The target is bS16, a protein of the small ribosomal subunit, here from Mycoplasmatota. The site is a patch of strands and loops beside a helix, where hydrophobic side chains sit among charged ones, and the binder is a nanobody.

Target sequence: MVKLRLKRIGKKQAPFYRIVVADSRVNRNGQYIELVGTFNPLKDEVKIDNELTLKWLNNGAQPTDTVRSLLSKQGILKALHESKFSKNTQTENKKPVSKKTTKKSKDN

Starting nanobody: QLQLVESGGGLVQAGGSMRLSCAASRNIDDYLMGWHRQAPGKQRELVAKITDDATKYADSVKGRFTISRDNTKNTVYLQMNSLKVEDTAVYYCAAKDFEDDDSYWGQGTQVTVSS

Predicted structure:
């Protein structure tokens, strides 16, 4: 199982974290697969690679509760939902959107 | 399993000072420590937070309150000066470890500022 989690760096100064993709069986000192962003909890600053993070989320990576909250504040969970909704609209694909479209259809 | 116990609250006149303490049951070096408060009928709000080396304050208390920590005693302090009636609240100590996703709160101590 692959997770998005925080990995601490900069220990003695302000806490500063990498947002990383890692296998859940690897402990926090182990290697991570990929770096997708950084978080400074003192300044409440998040920097995140939206496209890369969406790629991993679409591939089933599971964020920890703290990372999920950060992704929500950055709008990434909304973008993930919209991406999944677009891909899953296989029965119809044409509504040229009058203004909001979409996708809401009554099918199962 | 980290326990936090606040102390030092009570009644004080506006313009006065008070110091809160938060004793932790074990080492707090890896935690972001902070003080929050909740006034009657309001949501809990951040007052101040501290790492080993740096602090941040809510705008409403900046210049009047000082957070500090003594890691050898596993204790965090909040020095409150120039207190105002609107500082009346229950004050909570909090600890957060973002890597392990652990979060802990104390039971709170009441601060009442009378005019």
């Amino acid at each position: 199982m692959v997770k998005l989690r925080l990995k601490r760096i900069g220990k003695k100064q302000a806490p500063f974290y990498r947002i990383v993709v890692a296998d859940s069986r690897v402990n926090r000192n182990g290697q991570y697969i990929e770096l997708v962003g950084t978080f400074n909890p003192l300044k409440d600053e998040v920097k995140i690679d939206n496209e890369l993070t969406l790629k991993w989320l679409n591939n089933g990576a599971q964020p920890t509760d703290t990372v999920r909250s950060l992704l929500s504040k950055q709008g990434i969970l909304k973008a993930l939902h919209e991406s999944k909704f677009s891909k899953n609209t296989q029965t119809e694909n044409k509504k040229p959107v009058s203004k909001k479209t979409t996708k809401k259809s009554k099918d199962n | 399993q980290l326990q936090l116990v606040e102390s030092g609250g009570g009644l004080v006149q506006a313009g006065g000072s008070m110091r809160l303490s938060c004793a932790a049951s074990r080492n707090i070096d890896d935690y972001l420590m902070g003080w929050h408060r909740q006034a009657p009928g309001k949501q809990r709000e951040l007052v101040a937070k501290i790492t080993d080396d740096a602090t941040k304050y809510a705008d409403s208390v900046k210049g009047r309150f000082t957070i500090s920590r003594d890691n050898t005693k596993n204790t965090v302090y909040l020095q409150m000066n120039s207190l105002k009636v609107e500082d009346t609240a229950v004050y909570y100590c909090a600890a957060k470890d973002f890597e392990d996703d652990d979060s802990y709160w104390g039971q709170g101590t009441q601060v009442t500022v009378s005019s």

On the target, L6, P15, Y17, F39, P41 and L42 supply the hydrophobic surface. Around them lie the basic K7, R8, K12 and R28, the acidic D44 and D65, and the polar Q13 and T66. Numbering runs sequentially along each chain, with no antibody scheme. All structures and outcomes here come from computer predictions, not experiments. Each round mutates the nanobody and compares the result with the parent sequence, the best design so far.

Round 1 is K49N+E99Q. In CDR2, K49 forms a salt bridge with target D44, hydrogen bonds to the P41 backbone and rests on L42. In CDR3, E99 lies against target K7, R8 and Y17, hydrogen bonds to the R8 backbone and pairs with R28. Honestly, the mutant looks like a step backward in the prediction. It finds no reliable placement on the target, perhaps because neutral amides cannot replace the salt bridges.

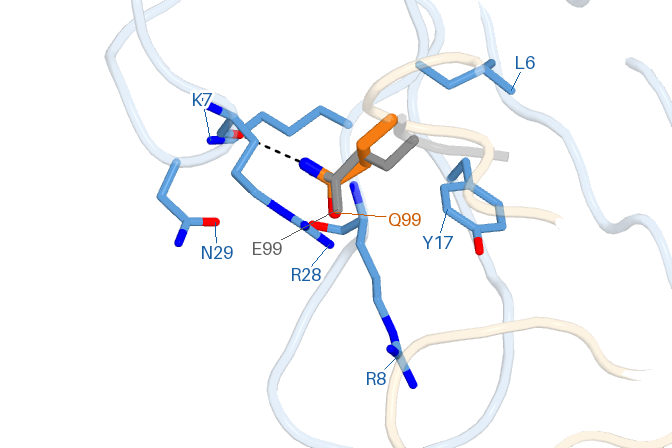
E99Q near target K7, R8, Y17 and R28, with the old side chain gray, the new one orange and target residues blue. In every panel, a dashed line is a polar contact in that particular model; the description keeps to bonds found in a majority of the models.

Round 2, D29N+D97P, changes a CDR1 aspartate that grazes target R8 and a CDR3 aspartate that grazes R28. Introduced into the binder, the pair compromises predicted affinity, and the docking becomes uncertain. Such faint contacts hardly explain this, though lost negative charge or a proline constraining the loop might.

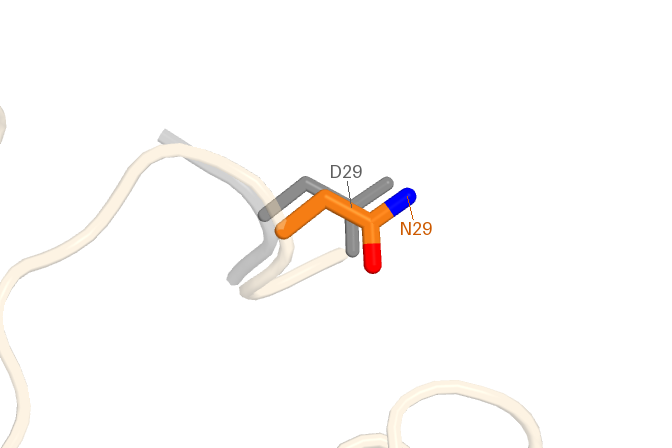
D29N laid onto the earlier design's pose, with no target residue near enough to draw.

Round 3 makes K96A+F98L in CDR3. K96 hydrogen bonds to target T66, while F98 nestles among L6, Y17, F39, P41 and T66. This variant is predicted to bind about as well as the parent sequence, which stays. A96 makes no lasting contact, and L98 reaches only target L6, Y17 and P41. A new salt bridge from binder D52 to target R8 may offset the losses.

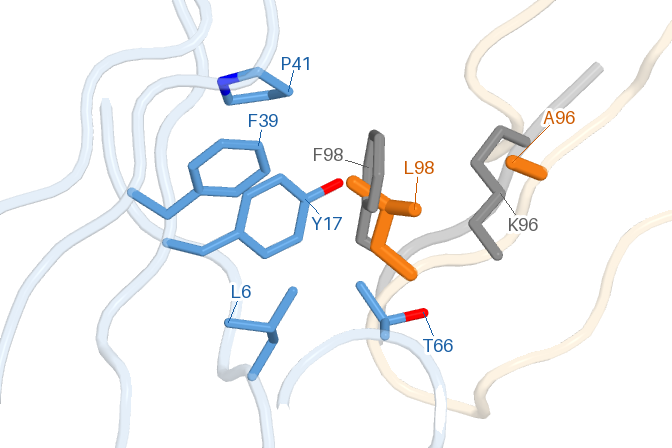
K96A+F98L with target L6, Y17, F39, P41 and T66.

Round 4, K49W+E99Y, puts aromatics in place of the residues that pair with target D44 and R28. The mutations are expected to make the nanobody bind worse, and no dependable binding geometry emerges. Large rings probably cannot stand in for charges here, though either swap could be responsible.

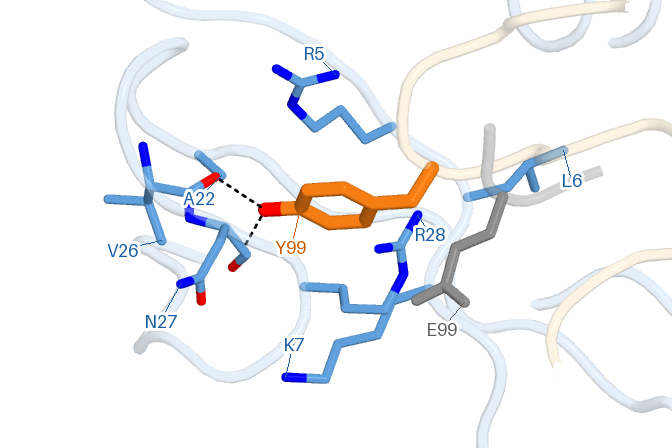
E99Y among target residues including R5, L6, K7 and R28.

Round 5 is D101N. This CDR3 aspartate hydrogen bonds to the backbone of target D65 and T66 and to the T66 side chain, while sitting against the like charge of D65. The modelled mutant looks like a setback, with no settled position on the target. Backbone NH groups near the start of a helix often welcome a carboxylate, and that benefit may outweigh the repulsion.

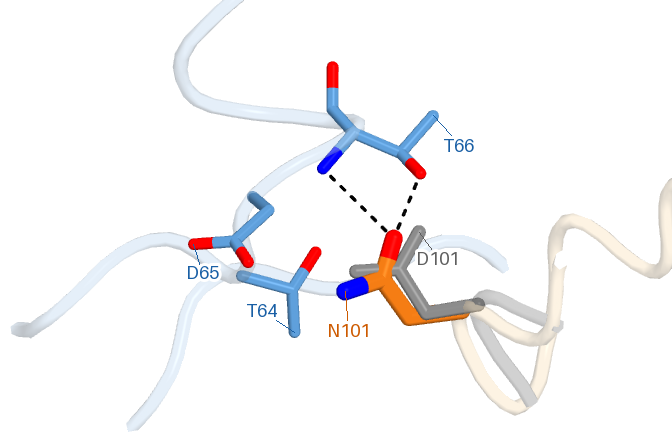
D101N beside target T64, D65 and T66.

Round 6 brings D52G+F98V. D52 in CDR2 leans on target K12, and F98 covers the hydrophobic patch around Y17. Computed affinity drops, and the complex is no longer well defined. Valine may be too short for the patch, or glycine may loosen CDR2.

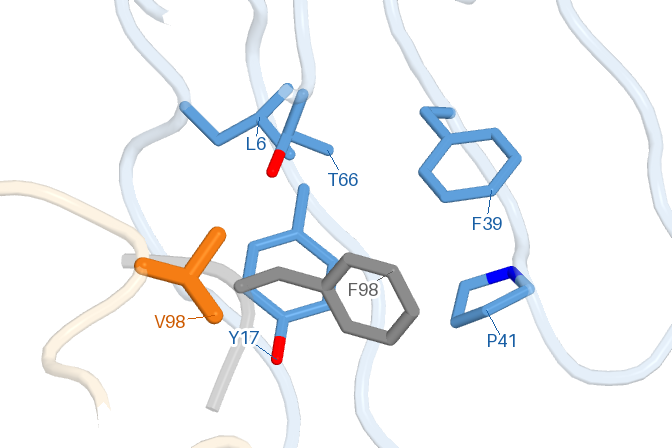
F98V facing target L6, Y17, F39, P41 and T66.

Round 7, K49V+D52W, replaces the CDR2 residues that meet target D44 and K12, respectively. For this variant, the interface is predicted to bind worse, and no convincing arrangement appears. Valine cannot make lysine's polar contacts, and tryptophan may crowd the target loop.

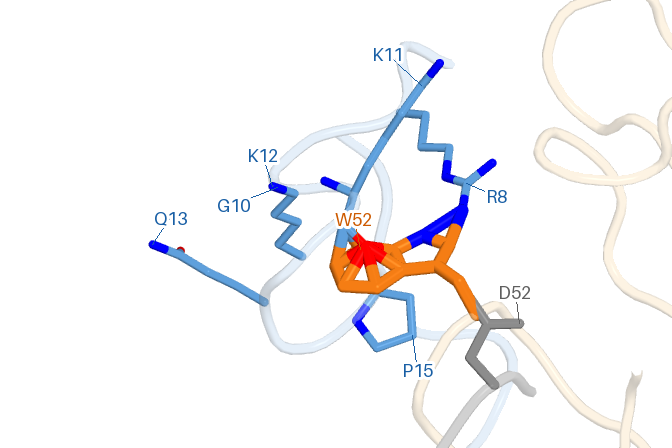
D52W near target R8, K12, Q13 and P15.

Round 8 is T55S+E99D. T55 in CDR2 has no regular partner, whereas E99 reaches target R8 and R28. Together the mutations weaken predicted binding and leave the nanobody's position in doubt. The charge is unchanged, so glutamate's extra reach may matter, although T55S could also contribute.

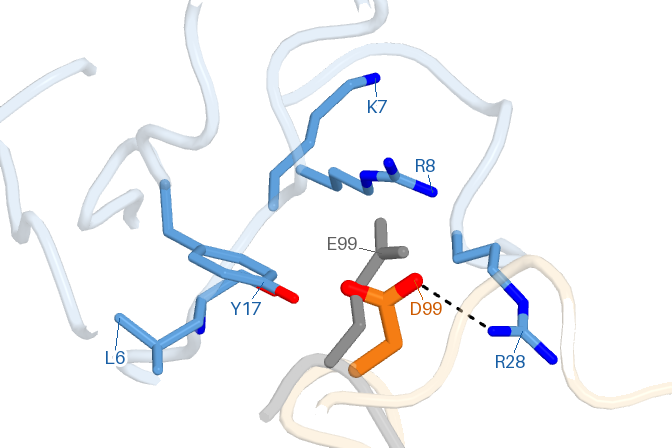
E99D with target L6, K7, R8, Y17 and R28.

Round 9, F98M+E99L, alters the CDR3 neighbors that both touch target Y17, with E99 also engaging R8 and R28. The prediction makes this look like a step backward, with no trustworthy docking. Leucine cannot pair with arginine, and methionine lacks a flat ring, either of which could account for it.

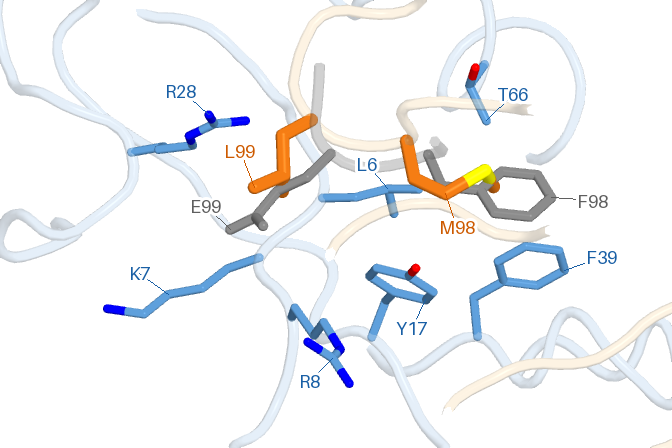
F98M+E99L near target L6, R8, Y17, R28 and F39.

Round 10 makes K96N+D101S, at CDR3 positions that both hydrogen bond to target T66. Modelled affinity is compromised, and the binder has no clear placement. The shorter side chains may fail to hold the target helix, and round 5 suggests that losing the D101 carboxylate could be enough. The starting nanobody remains the parent sequence.

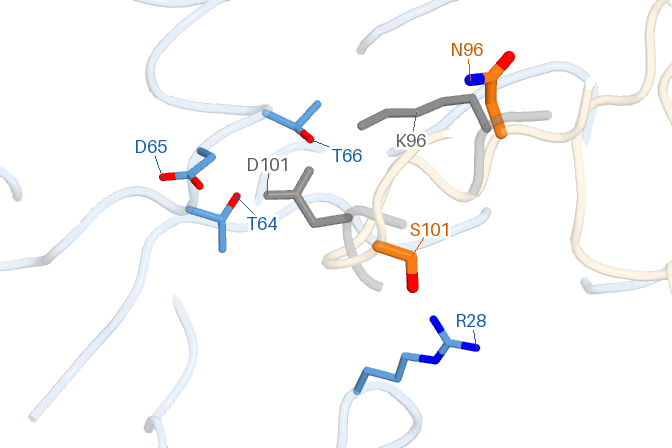
K96N+D101S with target R28, T64, D65 and T66.

Round 11 is T51L+F98L. T51 in CDR2 hydrogen bonds to the backbone of target Q13 and touches P15 and L42, while F98 sits on the patch around Y17. This variant is predicted to bind far better and becomes the parent sequence.

L51 gives up the hydrogen bond but lies against target R8, P15, Y17 and L42. Binder A54 settles onto P15 and L42, and binder D52 pairs with R8. Meanwhile L98 touches only target Y17 and P41, and binder K96 loses its bond to T66. Better hydrophobic coverage by L51 is the likeliest reason, since F98L brought no gain in round 3, but neither round isolates it.

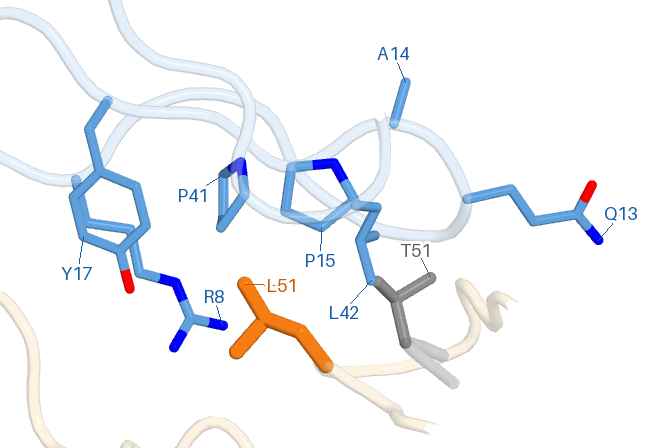
T51L amid target R8, Q13, P15, Y17 and L42.

Round 12 tries L98I+D101S. L98 rests on target Y17 and P41, and D101 lies against T64 and D65 while hydrogen bonding to D65 and T66. The pair makes the nanobody bind far worse in the prediction. I98 keeps leucine's partners and adds a backbone hydrogen bond to T66, but S101 retains only a backbone bond to T66. Binder L51, K56 and E99 also lose their packing with target Y17, L42 and R28, respectively. A weaker hold on the helix is a plausible cause, in line with the earlier D101 mutants.

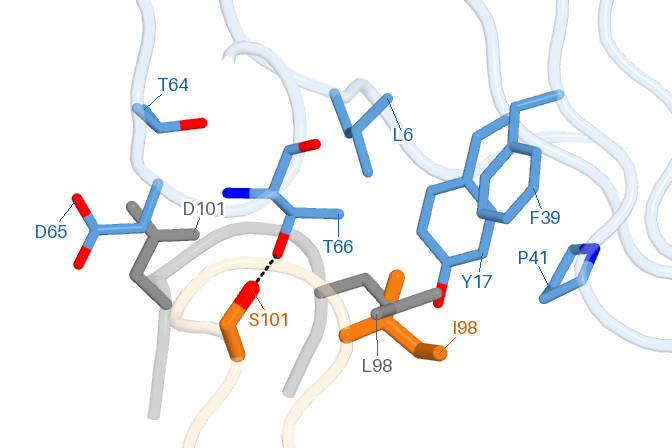
L98I+D101S with target Y17, P41, T64, D65 and T66.

Round 13 is M33N+A54F. M33 in CDR1 makes no persistent contact, and A54 in CDR2 touches target P15 and L42. Honestly, the modelled mutant looks like a wash, and it is not kept. N33 stays unengaged, and F54 meets the same partners as alanine, so the extra bulk seems to add little. Binder E99 gains a backbone hydrogen bond to target R5, while binder D53 loses its backbone bond to K12.

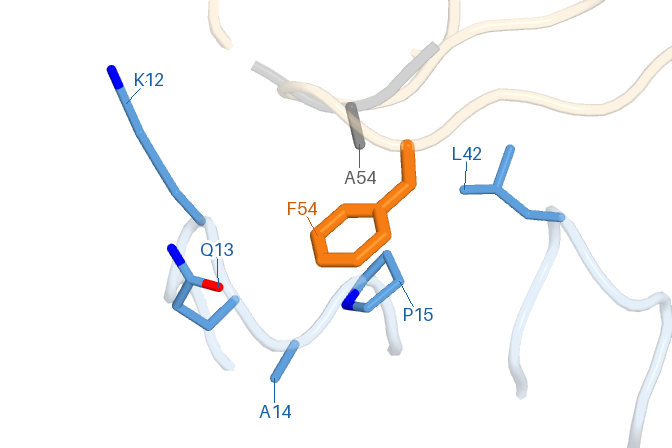
A54F beside target K12, Q13, A14, P15 and L42.

Round 14, D102E, lengthens a CDR3 residue with no stable contact to the target. Predicted affinity is conserved, and the parent sequence stays. E102 finds no partner either, so keeping the charge probably leaves the interface much as it was.

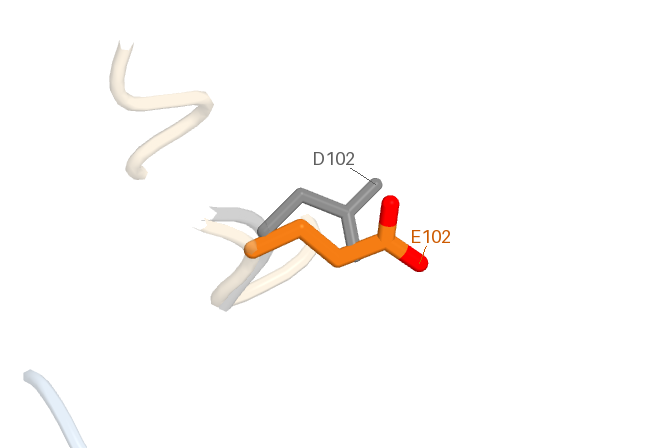
D102E, with no target residue close enough to show.

Round 15 is D53L, at a CDR2 position whose backbone hydrogen bonds to the backbone of target K12. The variant's interface is computed to bind better, and the mutation joins the parent sequence. L53 keeps that bond and adds packing against K12 and Q13. Lysine and glutamine have polar tips but hydrocarbon stems, which leucine probably covers better than aspartate does.

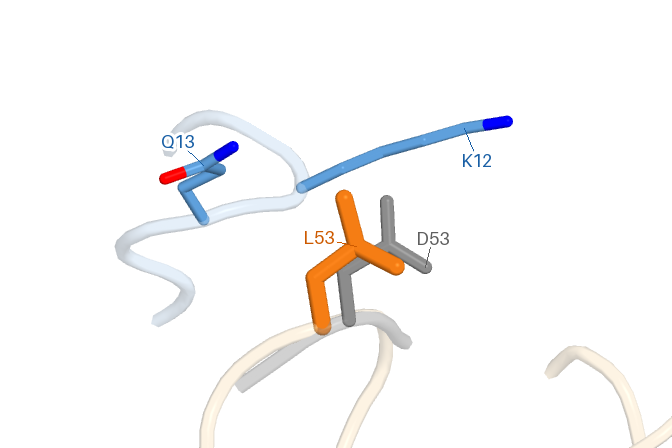
D53L next to target K12 and Q13.

Round 16 makes D30G+L98F. D30 in CDR1, which paired with target R8 at the start, now only brushes it, and L98 touches Y17 and P41. The mutations improve predicted binding, and both are carried forward. The restored F98 again spans target L6, Y17, F39, P41 and T66, and binder K96 regains its hydrogen bond to T66. G30 only skims R8 and Y17. Fuller coverage by the ring is an appealing explanation, but the glycine's share cannot be separated out.

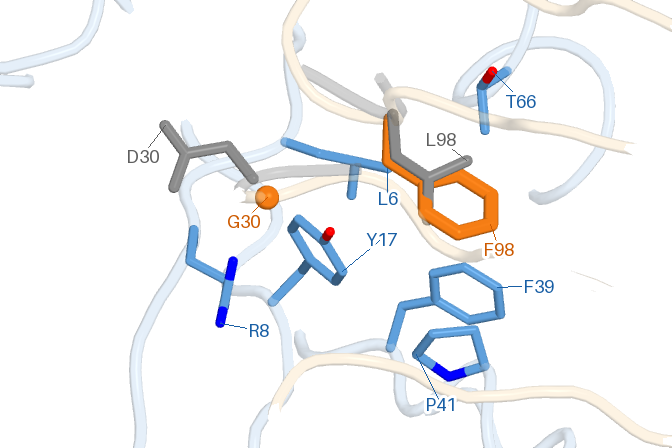
D30G+L98F with target L6, R8, Y17, F39, P41 and T66.

Round 17, L51T, restores the starting residue where leucine rests on target P15, Y17 and L42. In the prediction this looks like a large step backward, with no credible docking, so L51 stays. This single mutation shows how much the design depends on leucine, probably for its hydrophobic coverage. The starting nanobody did dock with T51, so G30 and L53 may work together only when L51 is present.

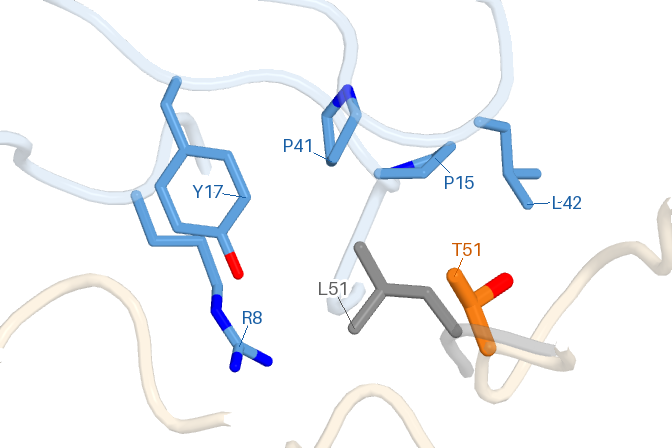
L51T near target R8, P15, Y17, P41 and L42.

Round 18 is D52E, where the CDR2 aspartate forms a salt bridge with target R8 and leans on K12. Introduced into the binder, it leaves expected affinity about the same and is not adopted. E52 keeps those contacts and also touches P15, suggesting that either acid can reach the arginine.

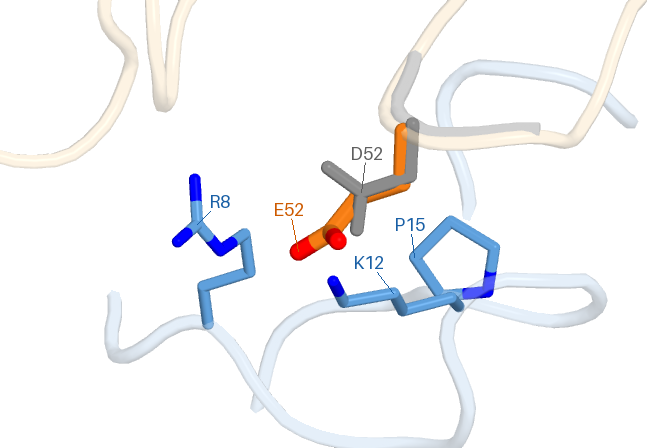
D52E with target R8, K12 and P15.

The best design overall is the one from round 16, which is predicted to bind far better than the starting nanobody. It carries D30G+T51L+D53L, with position 98 back at its original phenylalanine.

Final sequence: QLQLVESGGGLVQAGGSMRLSCAASRNIDGYLMGWHRQAPGKQRELVAKILDLATKYADSVKGRFTISRDNTKNTVYLQMNSLKVEDTAVYYCAAKDFEDDDSYWGQGTQVTVSS

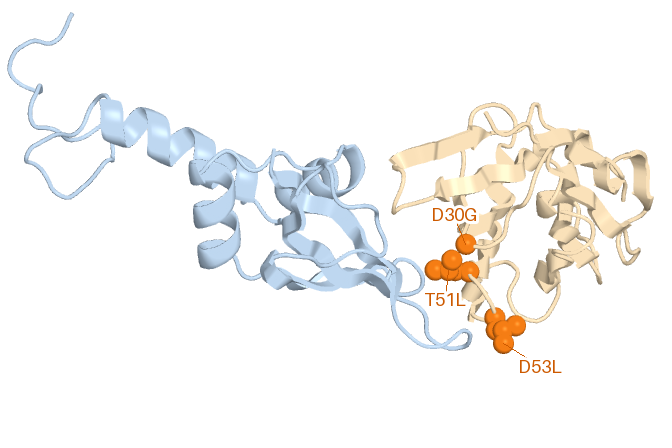
The whole final complex, with the target pale blue, the binder pale orange and the side chains changed from the start as orange spheres.

For this target, the predictions favor hydrophobic coverage from both CDR2 and CDR3, edged by well-placed charges. In CDR2, the clearest preference is leucine at 51, over target P15, Y17 and L42. Leucine at 53 helps along target K12 and Q13, and alanine is enough at 54. Either acid at 52 pairs with target R8, while binder K49 meets D44 and the P41 backbone.

In CDR3, phenylalanine at 98 gives the fullest coverage of target L6, Y17, F39 and P41, though leucine can be tolerated. Aspartate at 101 is favored for hydrogen bonding to target D65 and T66, despite the nearby like charge. Binder E99 lies along target K7, R8 and Y17, and binder D100 pairs with R28. The bond from binder K96 to T66 appears more dispensable.

The predictions argue against returning to threonine at 51 or putting a neutral residue at 101. Every variant that changed K49 or E99 also fared worse, though always with a second mutation, so those are sensible to keep. Negative charge need not be preserved everywhere, since the best design sheds the aspartates at 30 and 53. The acids most worth protecting appear to be those whose side chains have a definite partner on the target.